# Mutating a minibinder against a Reelin domain-containing protein

The target is a Reelin domain-containing protein from Meganyctiphanes norvegica.

Target sequence: MFRYSLILLGLIVPLVHCYSSGAPPGACHNLMPGHGYEPQQVQSPVTLSAPATVPRGSTIKLTLKGDSGNNFLGFIVRAYEDNLGSSGHFEGILDSQTLTCDSPDDSATHFSNSIKDQVEIHWTAPNYYYTTNVTFKSTVVINYSTIFLNQPINVQVLYDPSLP

Starting binder: SEEEFEKMVEEIREEMKKEAKIIVKRMKNKSKEAQKSNLPRELHKVVDRYKKENGFPEEITHRIDKRLMKEFVERFENGEFDENQ

This is the structural model for those sequences.
């Protein structure tokens, strides 16, 4: 009896919120917080923004913000390079923490399931000696059953502009 | 000279090959996507080390890094480092 209760609680906790303290490793592939609910088919009420271009090796700010005062409980953000997989690394600050999916700290997720209207996320661009494009993909959870897969955004990571 | 450049590229290529084998072997129980994600991160360090040790200008470093990174992504995707070792 007690063992069944613990198993149920363990299963419920992973399925309900991507955990109250961040997305589970199972979200790495599809950026979904759990299963049982399909993502909404309309535009997300939460926008991820970033500078359009950044210097290689720089640490930049991404902003995840609810449009028109909308709130959210959770998120996952991952960065990808075409043909290379995950790119750069994230840093945990205030309301965000890192998750390791394929490479160290290659994802950012919520620190807690508190109600949020804006989250600042820090990301450090790769330091390659060539210009590359990084695509950020993100998912937000408005409540237990309401999930949005955001439109991907692109950031160009610039090779040292001081070179001729 | 281009002869010196190509010689250096060969040295770096051989070091990158060694590193690629180490990374893939260490990650043999991980998915191909995880291996692919880690390869550029680790192989880039070889170029960075050579730049710092040899004092390469940015232009030379750019040529090397772009050329060899493209090469090793293709070699990985073609299965050169698969298995099996």
């Amino acid at each position: 009896m007690f063992r069944y209760s613990l198993i149920l609680l363990g299963l419920i906790v992973p399925l309900v919120h991507c955990y109250s303290s961040g997305a589970p490793p199972g979200a790495c592939h599809n950026l979904m917080p759990g299963h049982g609910y399909e993502p909404q088919q309309v535009q997300s009420p939460v926008t991820l923004s970033a500078p359009a271009t950044v210097p290689r090796g720089s640490t930049i700010k991404l902003t995840l913000k609810g449009d028109s005062g909308n709130n959210f409980l959770g998120f996952i953000v991952r960065a990808y390079e075409d043909n290379l997989g995950s790119s750069g690394h994230f840093e945990g600050i205030l309301d965000s923490q890192t998750l390791t999916c394929d490479s160290p700290d290659d994802s950012a997720t919520h620190f807690s399931n508190s109600i949020k209207d804006q989250v600042e996320i820090h990301w450090t661009a790769p330091n390659y000696y060539y210009t590359t494009n990084v695509t950020f993909k993100s998912t937000v959870v408005i409540n237990y059953s309401t999930i949005f897969l955001n439109q991907p955004i692109n950031v160009q990571v610039l090779y040292d502009p001081s070179l001729p | 000279s281009e002869e010196e450049f190509e010689k250096m590229v060969e040295e770096i290529r051989e070091e990158m090959k060694k590193e690629a084998k180490i990374i893939v072997k260490r990650m043999k129980n991980k998915s191909k996507e995880a291996q692919k994600s880690n390869l550029p991160r680790e192989l880039h360090k070889v170029v960075d080390r050579y730049k710092k040790e040899n004092g390469f200008p940015e232009e030379i470093t750019h040529r090397i890094d772009k050329r060899l990174m493209k090469e090793f992504v293709e070699r990985f995707e073609n299965g050169e480092f698969d298995e099996n070792q």

All structures and binding effects described here are computed, and none has been measured.

## Asp65Leu

This mutant comes out behind the starting design in the prediction and is dropped. On binder helix 3, Asp65 lies against target Tyr129 and Tyr130 and hydrogen-bonds to the Tyr129 backbone. Leucine's side chain cannot make that bond, which may explain why the mutant has no reliable placement on the target.

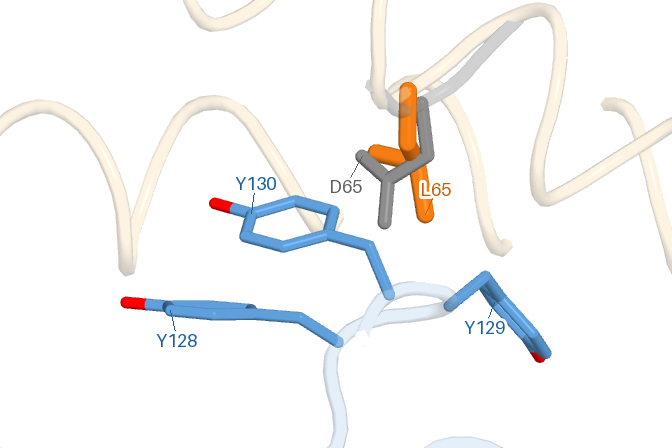
Asp65Leu overlaid on the earlier pose near target Tyr128, Tyr129 and Tyr130, with the old side chain gray, the new one orange and target residues blue. Throughout, dashed lines are the polar contacts of just the one model drawn; the text counts only contacts that most of the models share.

## Ser37Lys + Glu58Val

The pair is computed to be strongly unfavorable. Binder Ser37, on helix 2, touches target Gly85 and hydrogen-bonds to the Ser86 backbone. Glu58, on helix 3, forms a salt bridge with target Arg56 and a backbone hydrogen bond to Tyr159. Lysine adds bulk and valine removes the charge, but the binding mode becomes uncertain and their effects cannot be separated.

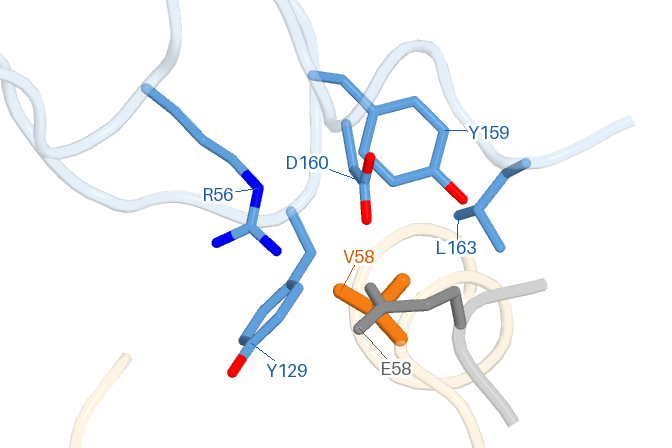
Glu58Val overlaid on the earlier pose near target Arg56, Tyr129 and Tyr159.

## Glu59Leu

Glu59Leu scores about level with the baseline, which stays in place. Both side chains only graze target Tyr159 from helix 3, so exchanging charge for hydrophobicity appears to gain nothing.

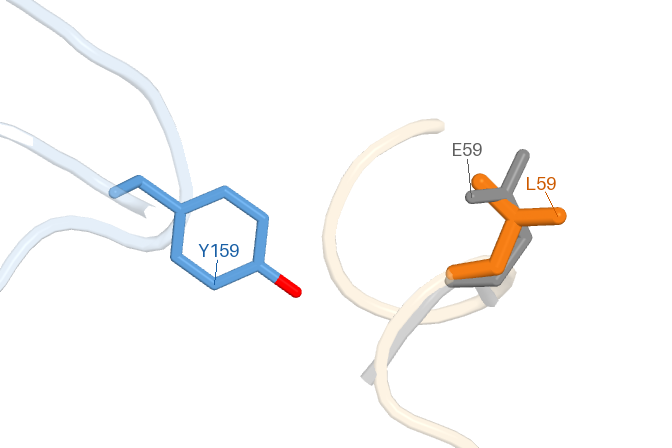
Glu59Leu beside target Tyr159.

## His44Gly

The prediction puts this mutant far behind. Binder His44, on helix 2, rests against target Tyr128 and Tyr129 and hydrogen-bonds to the Asn127 backbone. Glycine removes the ring and tends to destabilize helices, and either could explain the loss of a well-defined complex.

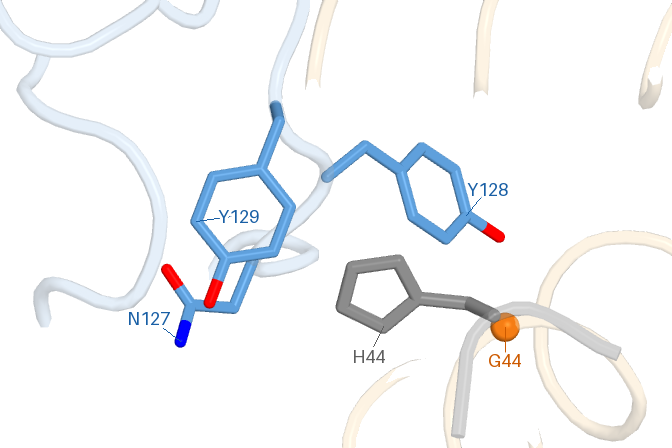
His44Gly overlaid on the earlier pose near target Asn127, Tyr128 and Tyr129.

## Glu59Met

Glu59Met scores far below the baseline, and its position on the target is unresolved. Glu59 only skims target Tyr159, and the similarly hydrophobic leucine is tolerated, so the contacts do not explain this result.

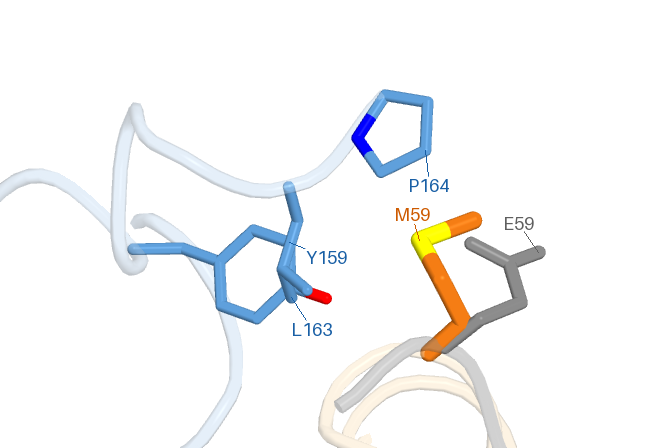
Glu59Met overlaid on the earlier pose near target Tyr159, Leu163 and Pro164.

## Lys36Arg

This mutation is computed to be favorable and enters the baseline. On helix 2, Lys36 touches target Asn83 and Leu84 and hydrogen-bonds to the Asn83 backbone. Arginine keeps the positive charge but retains only the Leu84 contact. Its broader side chain may sit better there, although the contacts show no clear source of the gain.

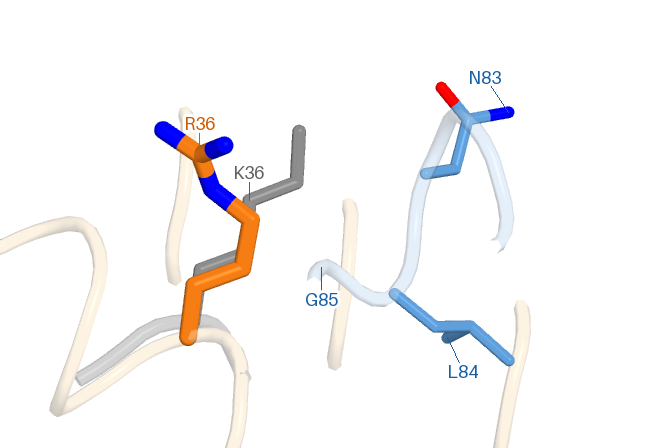
Lys36Arg beside target Asn83, Leu84 and Gly85.

## Pro40Leu + Met69Ala

Together these come out far behind in the prediction, with no dependable docking arrangement. Binder Pro40, on helix 2, brushes target Tyr128, while Met69, on helix 3, leans on Tyr130. Alanine probably cannot reach that ring, and replacing proline may reshape helix 2. Either could be responsible.

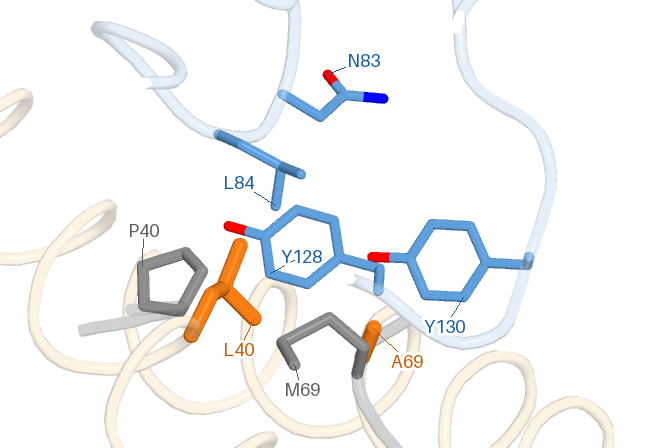
Pro40Leu + Met69Ala overlaid on the earlier pose near target Leu84, Tyr128 and Tyr130.

## Asp65Trp + Met69Leu

This mutant scores far below the baseline. Both binder positions originally contact target Tyr130, and the new complex is too uncertain to read. Tryptophan replaces the carboxylate that bonds to the target's Tyr129 backbone with a large ring, echoing the loss in Asp65Leu. The shorter, branched Leu69 may also contribute.

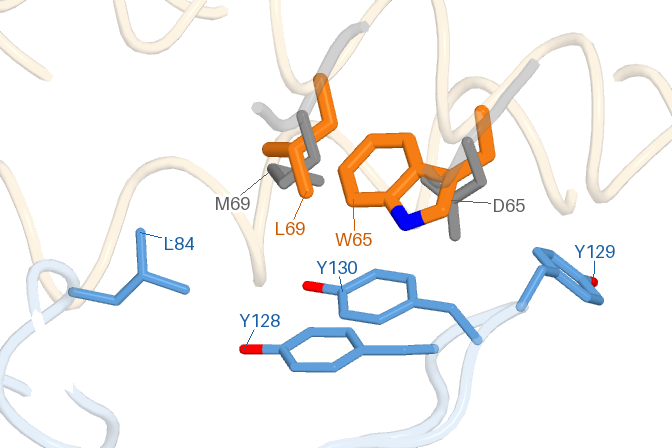
Asp65Trp + Met69Leu near target Tyr128, Tyr129 and Tyr130.

## Glu58Leu

Glu58Leu is computed to be highly unfavorable. In the current baseline, Glu58 hydrogen-bonds to target Tyr159 through both backbone and side chain, and touches Pro161. The leucine mutant settles into no trustworthy position, perhaps because this particular baseline relies on the side-chain bond.

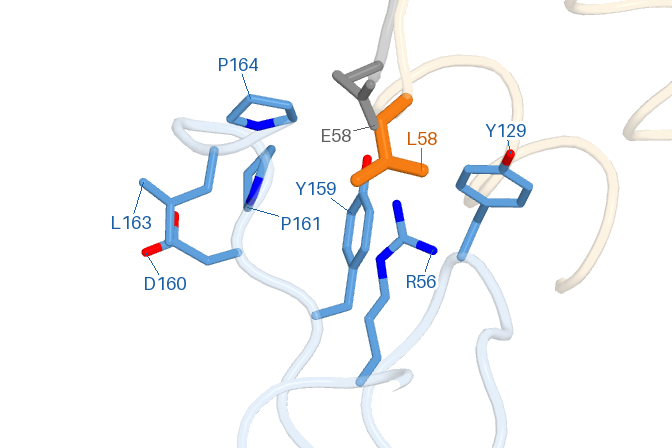
Glu58Leu overlaid on the earlier pose near target Arg56, Tyr159 and Pro161.

## Asp65Glu

The mutant comes out ahead in the prediction, and Glu65 joins Arg36 in the baseline. Like aspartate, glutamate hydrogen-bonds to the target's Tyr129 backbone and lies against Tyr129 and Tyr130. Unlike leucine and tryptophan, it preserves the carboxylate, and its extra methylene may allow a more comfortable reach. Elsewhere, binder His44 loses its bond to the target's Asn127 backbone, so that bond appears dispensable.

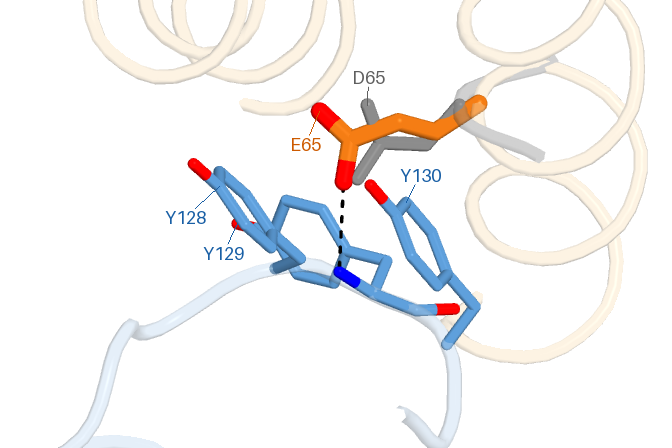
Asp65Glu beside target Tyr128, Tyr129 and Tyr130.

## Glu33Lys + Glu58Leu

This pair scores above the baseline, and both mutations are carried forward. On helix 2, Glu33 hardly reaches target Asp102, whereas Lys33 rests against this oppositely charged residue, though it also approaches the positive Arg78. Position 58 trades a salt bridge with target Arg56 for leucine contacts with Tyr129, Tyr159 and Asp160. Binder Arg41 gains a backbone hydrogen bond to target Tyr128, while binder Val73 leaves target Leu84.

Leucine plausibly suits the two aromatic rings, yet alone it scored far below an earlier baseline. Its effect seems to depend on context, which now includes both Lys33 and Glu65, and neither new mutation can take sole credit.

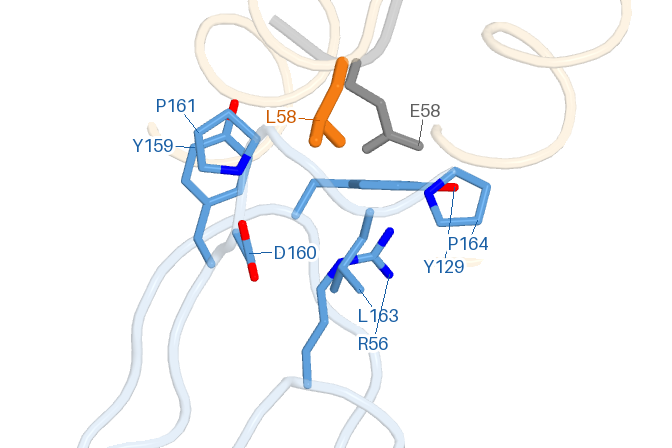
Glu58Leu among target Arg56, Tyr129, Tyr159 and Asp160.

## Lys33Glu + Thr61Val

The prediction is essentially unchanged, and neither mutation is kept. Binder position 33 exchanges a like-charge neighbor in target Arg78 for another in Asp102. On helix 3, Val61 touches target Tyr129 as the similarly shaped threonine does.

Elsewhere, binder His44 regains its bond to target Asn127, binder Met69 and Val73 pick up target Tyr128 and Leu84 respectively, and binder Asp48 loses its packing against Tyr129. Leu58 thus appears workable without Lys33, although Val61 could be compensating.

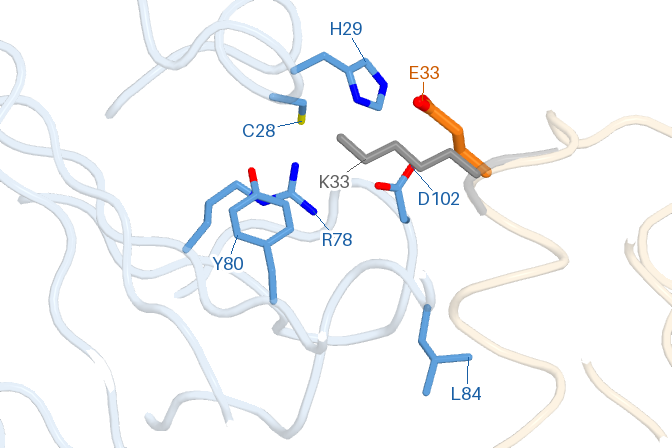
Lys33Glu near target Arg78 and Asp102.

## Ser37Lys

On its own, Ser37Lys comes out far behind in the prediction, with no convincing bound arrangement. Ser37 fits against target Gly85 and Asp102 while hydrogen-bonding to the Ser86 backbone. Lysine is probably too long for this spot, despite the nearby negative charge. It may also account for the result of Ser37Lys + Glu58Val, leaving the valine's effect unknown.

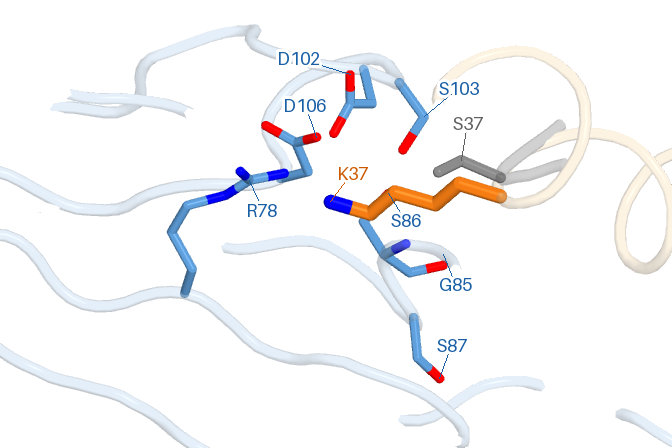
Ser37Lys overlaid on the earlier pose near target Gly85, Ser86 and Asp102.

## Lys51Trp

The computed effect is strongly unfavorable. Lys51, on helix 2, lies against target Tyr129, but tryptophan makes only a glancing contact. Binder Arg41 also loses its bond to target Tyr128, Asp48 its packing against Tyr129, and Leu58 its contact with Tyr159. The rigid ring seems to disturb a fit that flexible lysine accommodates.

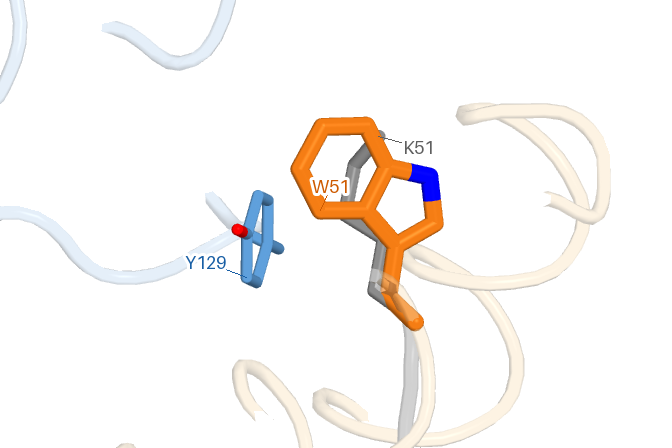
Lys51Trp beside target Tyr129.

## His44Asn + His62Leu

This mutant scores far below the baseline, and its binding mode is unclear. Binder His44 covers target Tyr128 and Tyr129. His62, on helix 3, touches target Tyr130 and Tyr159 and hydrogen-bonds to the Tyr129 backbone. Both rings are removed, and leucine cannot replace the bond. The outcome fits with His44Gly, but does not show which histidine matters more.

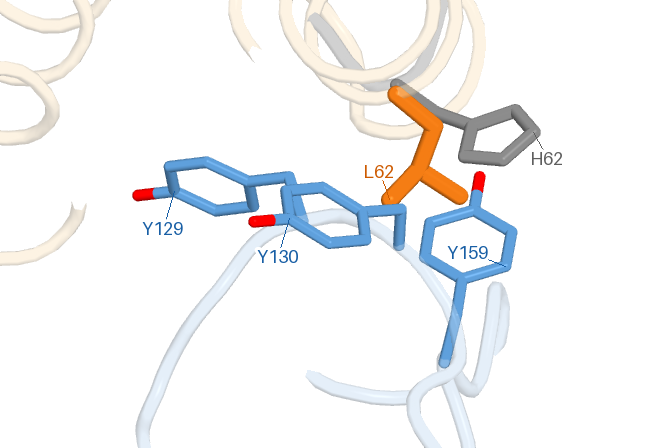
His62Leu overlaid on the earlier pose near target Tyr129, Tyr130 and Tyr159.

## Glu77Gln

Glu77Gln roughly ties with the baseline in the prediction and is not adopted. Glu77, on helix 3, only grazes target Leu84, and glutamine has no persistent target contact, so the charge probably matters little. Binder Arg41 loses its backbone bond to target Tyr128 without evident cost.

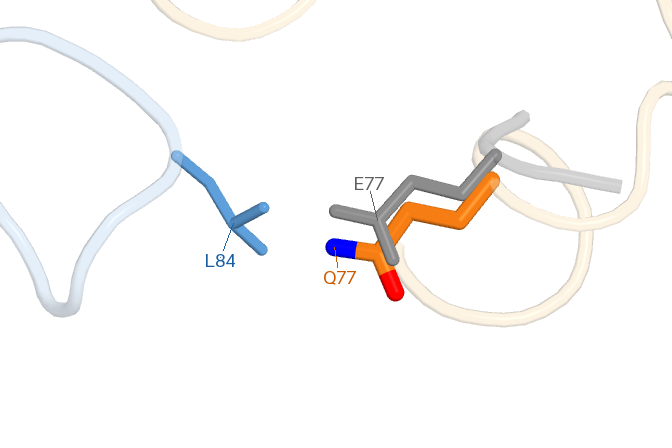
Glu77Gln near target Leu84.

## The resulting design

The best design carries Glu33Lys + Lys36Arg + Glu58Leu + Asp65Glu. It comes out far ahead of the starting binder in the prediction, with a confidently modelled interface.

Final binder: SEEEFEKMVEEIREEMKKEAKIIVKRMKNKSKKAQRSNLPRELHKVVDRYKKENGFPLEITHRIEKRLMKEFVERFENGEFDENQ

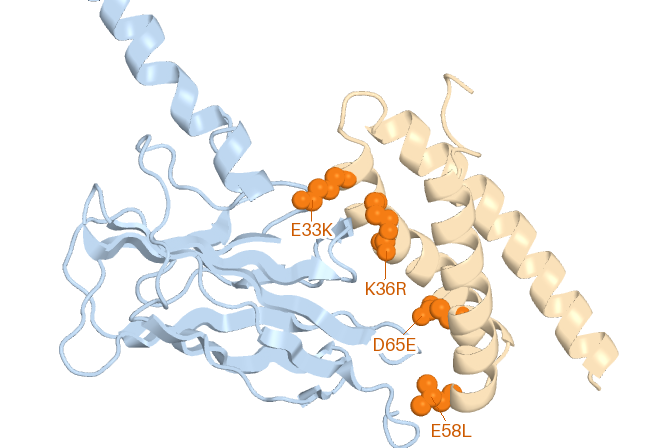
The whole final complex, with the target pale blue, the binder pale orange and the side chains that differ from the start as orange spheres.

## What this target wants from a binder

The predictions favor close coverage of the target's Tyr128–Tyr130 loop and Tyr159, combined with hydrogen bonds to the Tyr129 backbone. Binder His62 and Glu65 supply those bonds. Position 65 favors a carboxylate, with glutamate ahead of aspartate. His44 and the flexible Lys51 appear worth preserving against the tyrosines, and Asp48, Thr61, Lys66 and Met69 add further contacts. The case for His62 and Met69 is less certain, since they were only mutated in pairs. Leucine at 58 fits between Tyr129 and Tyr159, but has been tolerated only in designs carrying Glu65 and a further mutation.

At a second patch, around target Leu84–Gly88 and Asp102, the predictions favor arginine at binder position 36 and the small, hydrogen-bonding serine at 37. Binder Asn38 and Arg41, never mutated, bond to the target backbone here. Lys33 is compatible but has no separately established benefit.

The predictions argue against lysine at 37, glycine at 44, tryptophan at 51, methionine at 59 and hydrophobic replacements at 65. The peripheral positions 59 and 77 yield no computed gain, and added hydrophobicity alone is not enough, even beside the target's tyrosines.